Student: The target is a cytoplasmic protein from Methylomonas: MKPEDLQKLVTLPMPYGKYKGRVIADLPSHYLNWFAREGFPGGELGRLLALMQEMDHNGLKPLLDPLRQAKLFK

The starting nanobody, numbered sequentially along its chain, is: QVQLVESGGGLVQAGGSLRLSCAASGFTEDIFIMAWYRQAPGKEREWVAAILTVFDITRYADSVKGRFTISRDNAKNTVYLQMNSLKPEDTAVYYCNVFAMGSDGNYKRYWGQGTQVTVSA

Here is the predicted structure of the unmutated complex.
Amino acid sequence: MKPEDLQKLVTLPMPYGKYKGRVIADLPSHYLNWFAREGFPGGELGRLLALMQEMDHNGLKPLLDPLRQAKLFK
Amino acid sequence: QVQLVESGGGLVQAGGSLRLSCAASGFTEDIFIMAWYRQAPGKEREWVAAILTVFDITRYADSVKGRFTISRDNAKNTVYLQMNSLKPEDTAVYYCNVFAMGSDGNYKRYWGQGTQVTVSA
């Protein structure tokens, strides 16, 4: 199980590209949609981008707000 | 095989209450997010409420805050929507939605067939 993936969306920065350094959960919708059209990268980064795109596309982004404000993995 | 089965819809007068249920079965991995959406005739589907199963964090659309409550039963993989103080504007088909990891390791979204809620003036 990957419960840590939700926390990673709000903590991990984009490692390259136009929005390098921006936390994945703060990437603009158009950038996430570009990956959905052109293909997500392999590995963990691609999995997290796909998750973020799905949440953003379906209006679920507000579920991440408490995770930004609290350390839920102690 | 994955299945989502909604129940609890119906006709109710304004000010009344309904409780929707969605039983999820066939998942081999833990469910991450369980949610309710609704779609009124001629309108786009809109998010209503969701729960993050890892921490039981809940969020609601502004239009239903204080009136609707999402909850779940871990033992049965069932999510509920308690709808109180119903208004005619709440009339819609309500869809259960589950976000989970599929057998191929990718996140997948699953939808139920919907249940009709009609709130008369």
């Amino acid at each position: 199980m990957k419960p840590e993936d939700l926390q990673k969306l709000v903590t991990l920065p984009m490692p390259y590209g136009k929005y390098k350094g921006r936390v994945i959960a703060d990437l603009p919708s158009h950038y996430l949609n570009w990956f959905a059209r052109e293909g997500f990268p392999g590995g963990e980064l691609g999995r997290l981008l796909a998750l973020m795109q799905e949440m953003d596309h379906n209006g679920l982004k507000p579920l991440l707000d408490p995770l930004r404000q609290a350390k839920l993995f102690k | 095989q994955v299945q989502l089965v909604e129940s609890g819809g119906g006709l109710v007068q304004a000010g009344g209450s309904l409780r929707l249920s969605c039983a999820a079965s066939g998942f081999t991995e833990d469910i991450f997010i369980m949610a309710w959406y609704r779609q009124a005739p001629g309108k786009e589907r809109e998010w209503v409420a969701a729960i993050l199963t890892v921490f039981d964090i809940t969020r609601y659309a502004d239009s239903v805050k204080g009136r609707f409550t999402i909850s779940r039963d871990n033992a049965k993989n069932t999510v509920y929507l308690q709808m109180n103080s119903l208004k005619p504007e709440d009339t819609a088909v309500y869809y259960c939605n589950v976000f989970a990891m599929g057998s191929d390791g990718n996140y997948k979204r699953y939808w139920g067939q919907g249940t009709q809620v009609t709130v008369s003036a």

Tutor: All structures and binding changes here are computed by a model, not measured in the lab.

Student: Up, down, or flat: predicted binding after R59Y?

Tutor: Down. In CDR2, Arg59 lies against the target's Pro62, Leu63 and Pro66. With tyrosine, the model finds no convincing placement for the binder. A rigid ring may fit this surface less well than arginine's long, flexible chain. The starting design remains the running best.

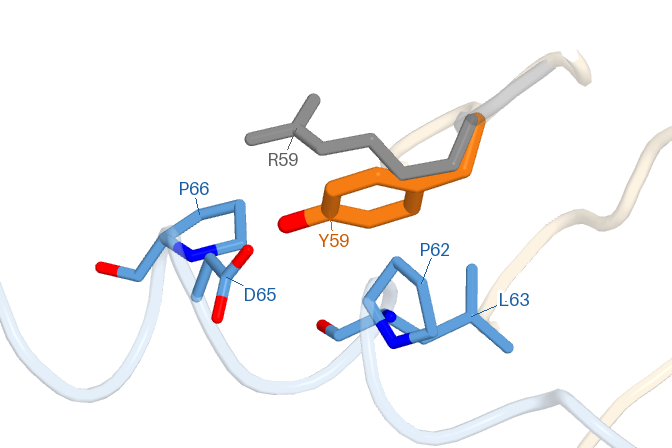
R59Y overlaid on the earlier pose near Pro62, Leu63 and Pro66, with the old side chain gray, the new one orange and target residues blue. Only one of the repeated predictions is pictured each time, with dashes for its possible hydrogen bonds; a bond that most other predictions lack is treated as absent in the text.

Student: What happens to binding when the binder carries N106W and Y107H?

Tutor: It is predicted to improve greatly. In CDR3, Asn106 has no steady contact, whereas Trp106 rests on the target's Gly46, Arg47 and Ala50. Tyr107 hydrogen-bonds to target Asp5 and touches Arg47 and Leu51; His107 instead meets Ala50, Leu51 and Glu54. The binder's Asp30 also gains a hydrogen bond to the target's Met1 backbone.

Glycine and alanine leave room on a helix for a broad ring, which plausibly suits tryptophan, though the two mutations share the credit. Both carry forward into the running best.

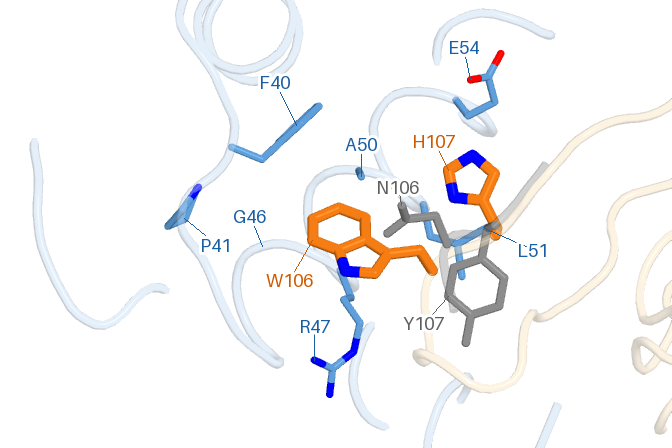
N106W and Y107H beside target Gly46, Arg47, Ala50, Leu51 and Glu54.

Student: Do D30W and W106D cost us anything in binding?

Tutor: Yes, the predicted loss is large. In CDR1, Trp30 trades aspartate's hydrogen bond for contact with the target's Met1, Lys2 and Pro3. Asp106 only grazes target Arg47, and the binder's Leu52 and Val54 lose target Leu6. An opposite charge near Arg47 may be a poor substitute for a broad ring, but either mutation could be responsible. Neither is kept.

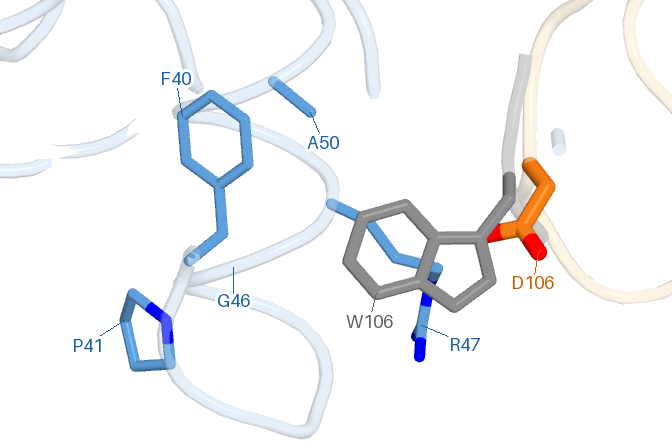
W106D near target Gly46, Arg47 and Ala50.

Student: With F32Y and W106L, is predicted binding up, down, or flat?

Tutor: Far down, and the model cannot settle on a complex. Phe32 in CDR1 normally sits among the target's Met1, Leu6 and Leu51. Tyrosine would bring a hydroxyl into that greasy patch, while Leu106 would cover less of the helix than tryptophan. The running best stands.

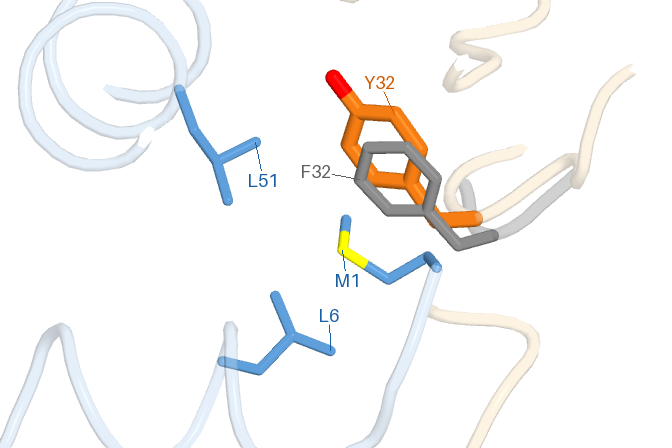
F32Y among target Met1, Leu6 and Leu51.

Student: What happens to binding with F32I and G105D?

Tutor: It probably deteriorates sharply, with no reliable pose predicted. Isoleucine is hydrophobic but may lack the reach of Phe32's ring. Gly105 in CDR3 only brushes target Arg47, though its flexibility could help position Trp106. The two effects cannot be separated, and both mutations are dropped.

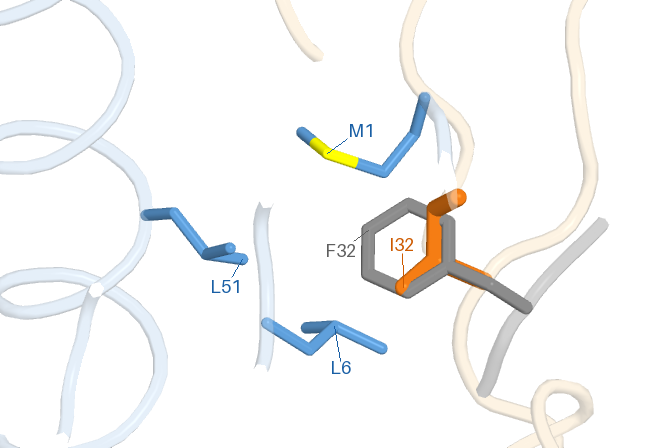
F32I with target Met1, Leu6 and Leu51.

Student: Is there a binding cost to I33E and M101H?

Tutor: Yes, a heavy one in the prediction, which leaves the binder's placement uncertain. Ile33 in CDR1 contacts the target's Met55 and Leu63, and Met101 in CDR3 contacts its Met1. Both mutations put polar groups against nonpolar ones, and burying glutamate's charge would likely be especially costly. Neither carries forward.

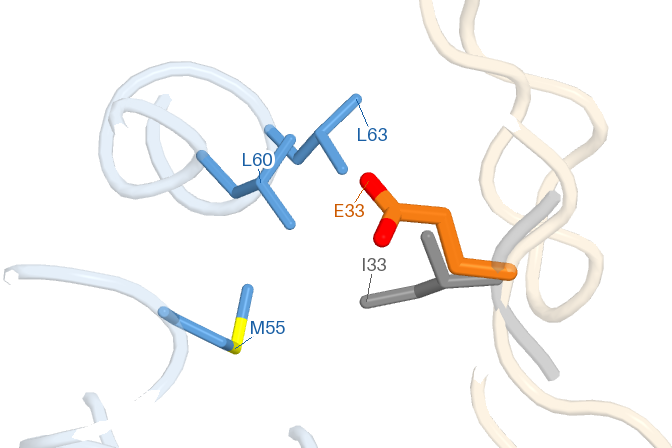
I33E overlaid on the earlier pose near target Met55, Leu60 and Leu63.

Student: Up, down, or flat after R59F and G105Q?

Tutor: Predicted binding is far down, without a trustworthy pose. In the running best, Arg59 adds a hydrogen bond to the target's Pro62 backbone to its packing, and phenylalanine's side chain cannot make that bond. This echoes R59Y, although replacing the flexible Gly105 may also contribute. We keep the running best.

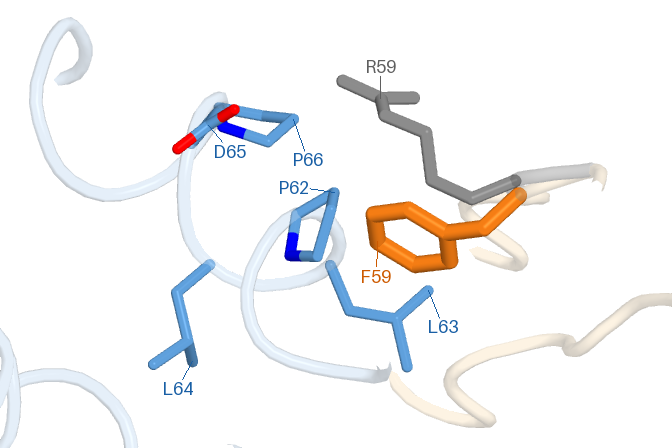
R59F overlaid on the earlier pose beside target Pro62, Leu63 and Pro66.

Student: How does binding respond to F55Y and W106G?

Tutor: It is expected to deteriorate greatly, and no dependable complex emerges. Phe55 in CDR2 touches the target's Pro3, Leu6, Leu67 and Leu72, nonpolar company that may not suit a hydroxyl. Glycine at 106 removes the whole side chain that covers target Gly46, Arg47 and Ala50. The pair is set aside.

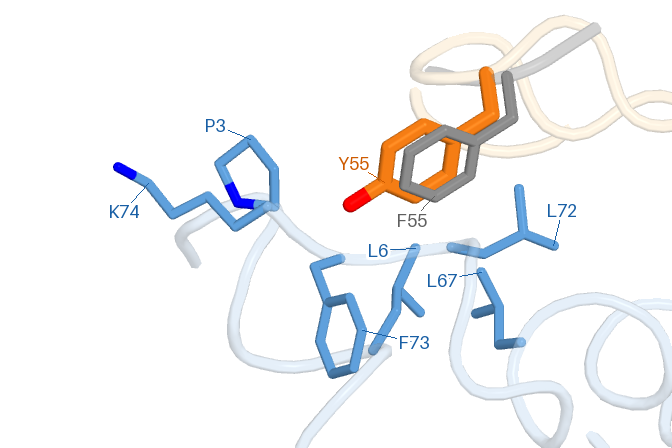
F55Y near target Pro3, Leu6, Leu67 and Leu72.

Student: Does T58P cost us any binding?

Tutor: Yes, the model predicts a loss. Thr58 in CDR2 only skims target Leu63, and proline makes no steady contact. Elsewhere, the binder's Arg109 regains target Asn58, but Leu52 and Val54 lose Leu6, and Asp30 loses its bond to Met1. Proline restricts the backbone and lacks an amide hydrogen, so it may shift neighbors that do the binding. Threonine stays.

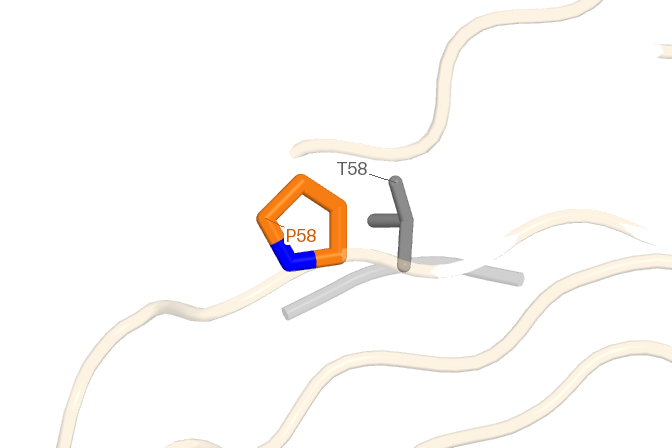
T58P, with no target residue close enough to be drawn.

Student: Up, down, or flat for D30P with F99L?

Tutor: Far down, by the prediction. Pro30 loses steady contact with target Met1. In CDR3, Phe99 spans the target's Leu51, Glu54 and Leu60, while the smaller leucine misses Leu60. The binder's Ile33 picks up Leu60, but Phe32 loses Leu51. The hydrophobic center may be less well filled, though proline could also disturb CDR1. Neither mutation is kept.

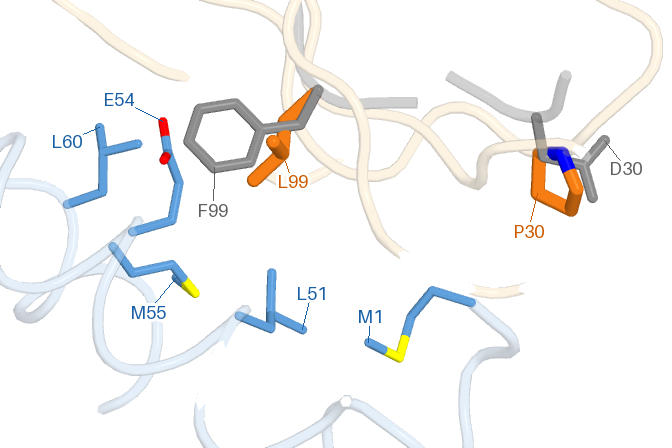
D30P and F99L with target Met1, Leu51, Glu54 and Leu60.

Student: What happens when the binder carries F32V and L52R?

Tutor: Modelled binding deteriorates badly, and the pose is unresolved. Valine is much shorter than Phe32. Leu52 in CDR2 lies against the target's Leu6 and Leu63, where arginine would introduce a charge. A cavity and a buried charge are both plausible explanations. The running best is unchanged.

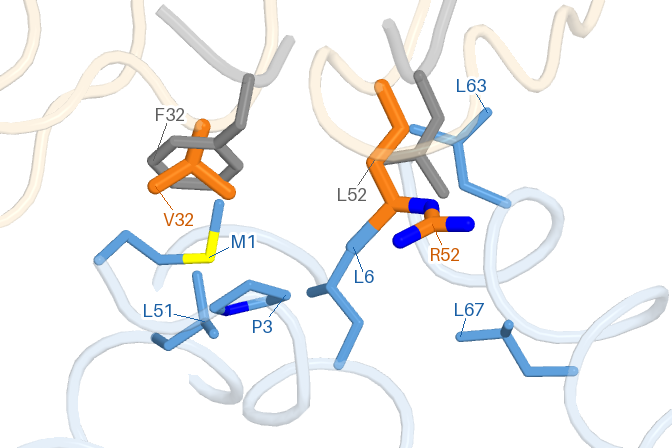
F32V and L52R near target Met1, Leu6, Leu51 and Leu63.

Student: Do we lose binding with F32R and F99V?

Tutor: Yes, a great deal is predicted to go, along with any credible pose. The binder's Phe32 and Phe99 both contact target Leu51. Making one charged and the other small probably breaks up that shared hydrophobic packing. Both phenylalanines stay.

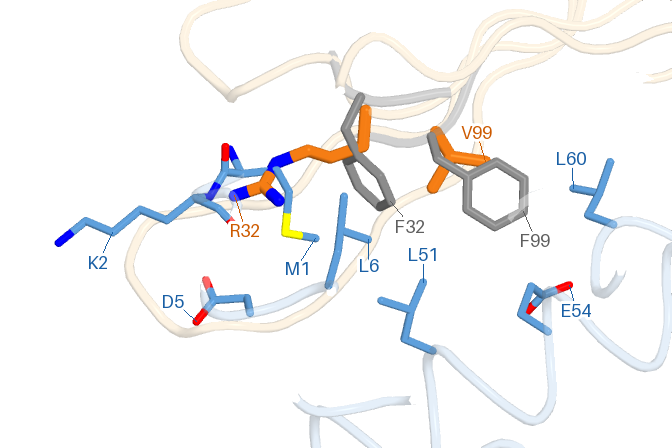
F32R and F99V overlaid on the earlier pose near target Met1, Leu6, Leu51 and Leu60.

Student: Is predicted binding up, down, or flat after D30E?

Tutor: Up. Asp30 hydrogen-bonds to the target's Met1 backbone, whereas Glu30, with the same charge and one more methylene, makes only glancing contact with Met1. The contacts do not explain the gain. D30E joins N106W and Y107H in the running best.

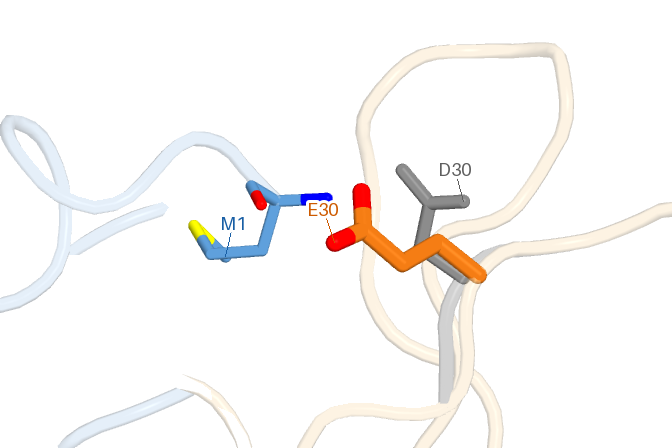
D30E beside target Met1.

Student: What happens to binding with I33P and F99L?

Tutor: It probably deteriorates a great deal. Pro33 leaves the target's Met55 and Leu63 for Met1 and Leu60, and Leu99 again falls short of Leu60. The binder's Ile31 gains contact with target Met1 and Pro3, but Phe32 loses Leu6 and Leu51, and framework Trp47 loses Leu60. This suggests a rearranged CDR1 that trades central packing for contacts at the edge. Both mutations are discarded.

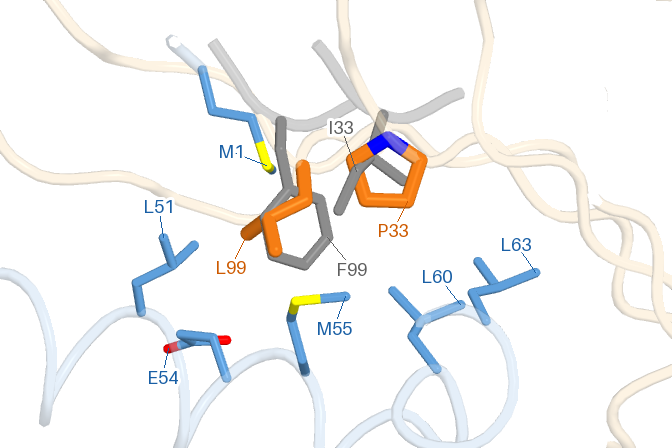
I33P and F99L among target Met1, Leu51, Met55, Leu60 and Leu63.

Student: Does E29D cost us anything?

Tutor: No, predicted binding holds about level. Neither glutamate nor aspartate at this CDR1 position has a steady contact with the target, so shortening the side chain presumably matters little. The running best keeps Glu29.

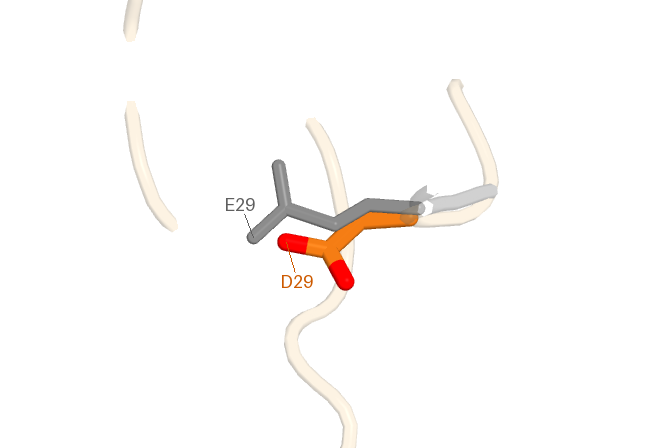
E29D, with no target residue near enough to be shown.

Student: Up, down, or flat: binding after F55I and R109S?

Tutor: Up, in the prediction. By now Phe55 touches the target's Pro3, Leu67 and Phe73, and isoleucine retains only Pro3. In CDR3, Arg109 forms a salt bridge with target Glu54 and a hydrogen bond to Asn58; serine simply hydrogen-bonds to Glu54. Meanwhile, the binder's His107 gains a hydrogen bond to Glu54, and Glu30 settles against target Met1 and bonds to its backbone.

Smaller side chains may let their neighbors seat better, though neither mutation can be credited alone. Both carry forward.

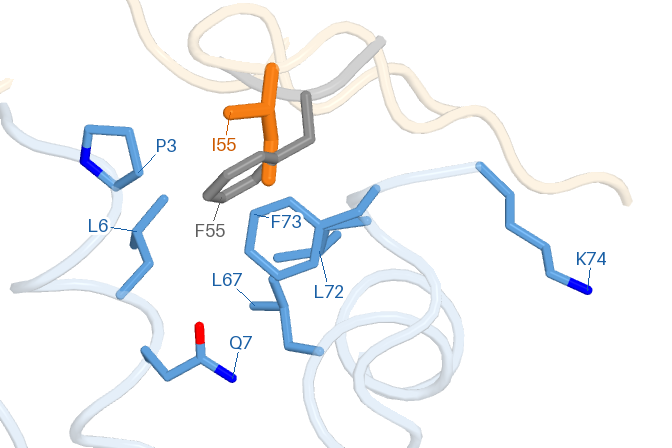
F55I near target Pro3, Leu67 and Phe73.

Student: Which design is best overall?

Tutor: The one with D30E, F55I, N106W, Y107H and R109S. It has a confidently modelled interface and is predicted to bind far better than the start. Its sequence is: QVQLVESGGGLVQAGGSLRLSCAASGFTEEIFIMAWYRQAPGKEREWVAAILTVIDITRYADSVKGRFTISRDNAKNTVYLQMNSLKPEDTAVYYCNVFAMGSDGWHKSYWGQGTQVTVSA

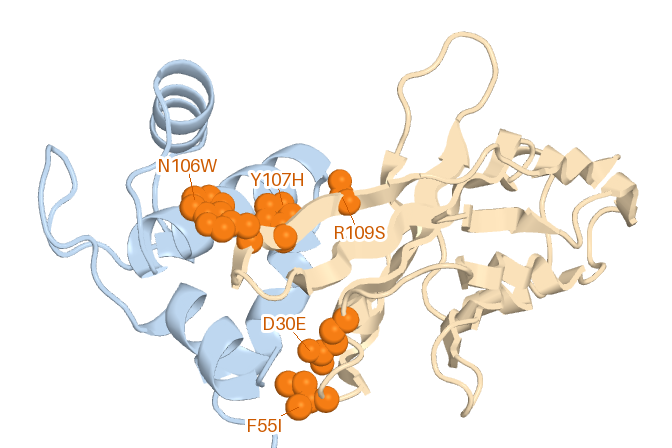
The whole final complex, with the target pale blue, the binder pale orange and the side chains changed by D30E, F55I, N106W, Y107H and R109S as orange spheres.

Student: So what does this target want from a binder?

Tutor: The predictions favor a well-filled hydrophobic center. The binder's Phe32, Ile33, Leu52 and Phe99 cover the target's Met1, Leu6, Leu51, Met55, Leu60 and Leu63. Around them, framework Trp47 meets target Leu60 and Pro62, Ile57 meets Pro66 and Leu67, and isoleucine suffices at binder position 55, against Pro3. They also favor a broad aromatic side chain at 106, over the target's Phe40, Gly46, Arg47 and Ala50.

At the rim, the favored design uses hydrogen bonds: Glu30, framework Tyr37 and Arg59 reach the target's backbone at Met1, Asn58 and Pro62 respectively, while His107 and Ser109 engage its Glu54.

The predictions argue against charged or smaller side chains in the center, replacing Trp106, aromatic rings at 59, and proline at 30, 33 or 58. Most of those warnings come from paired mutations, so the evidence is most direct for R59Y and T58P, each tested alone.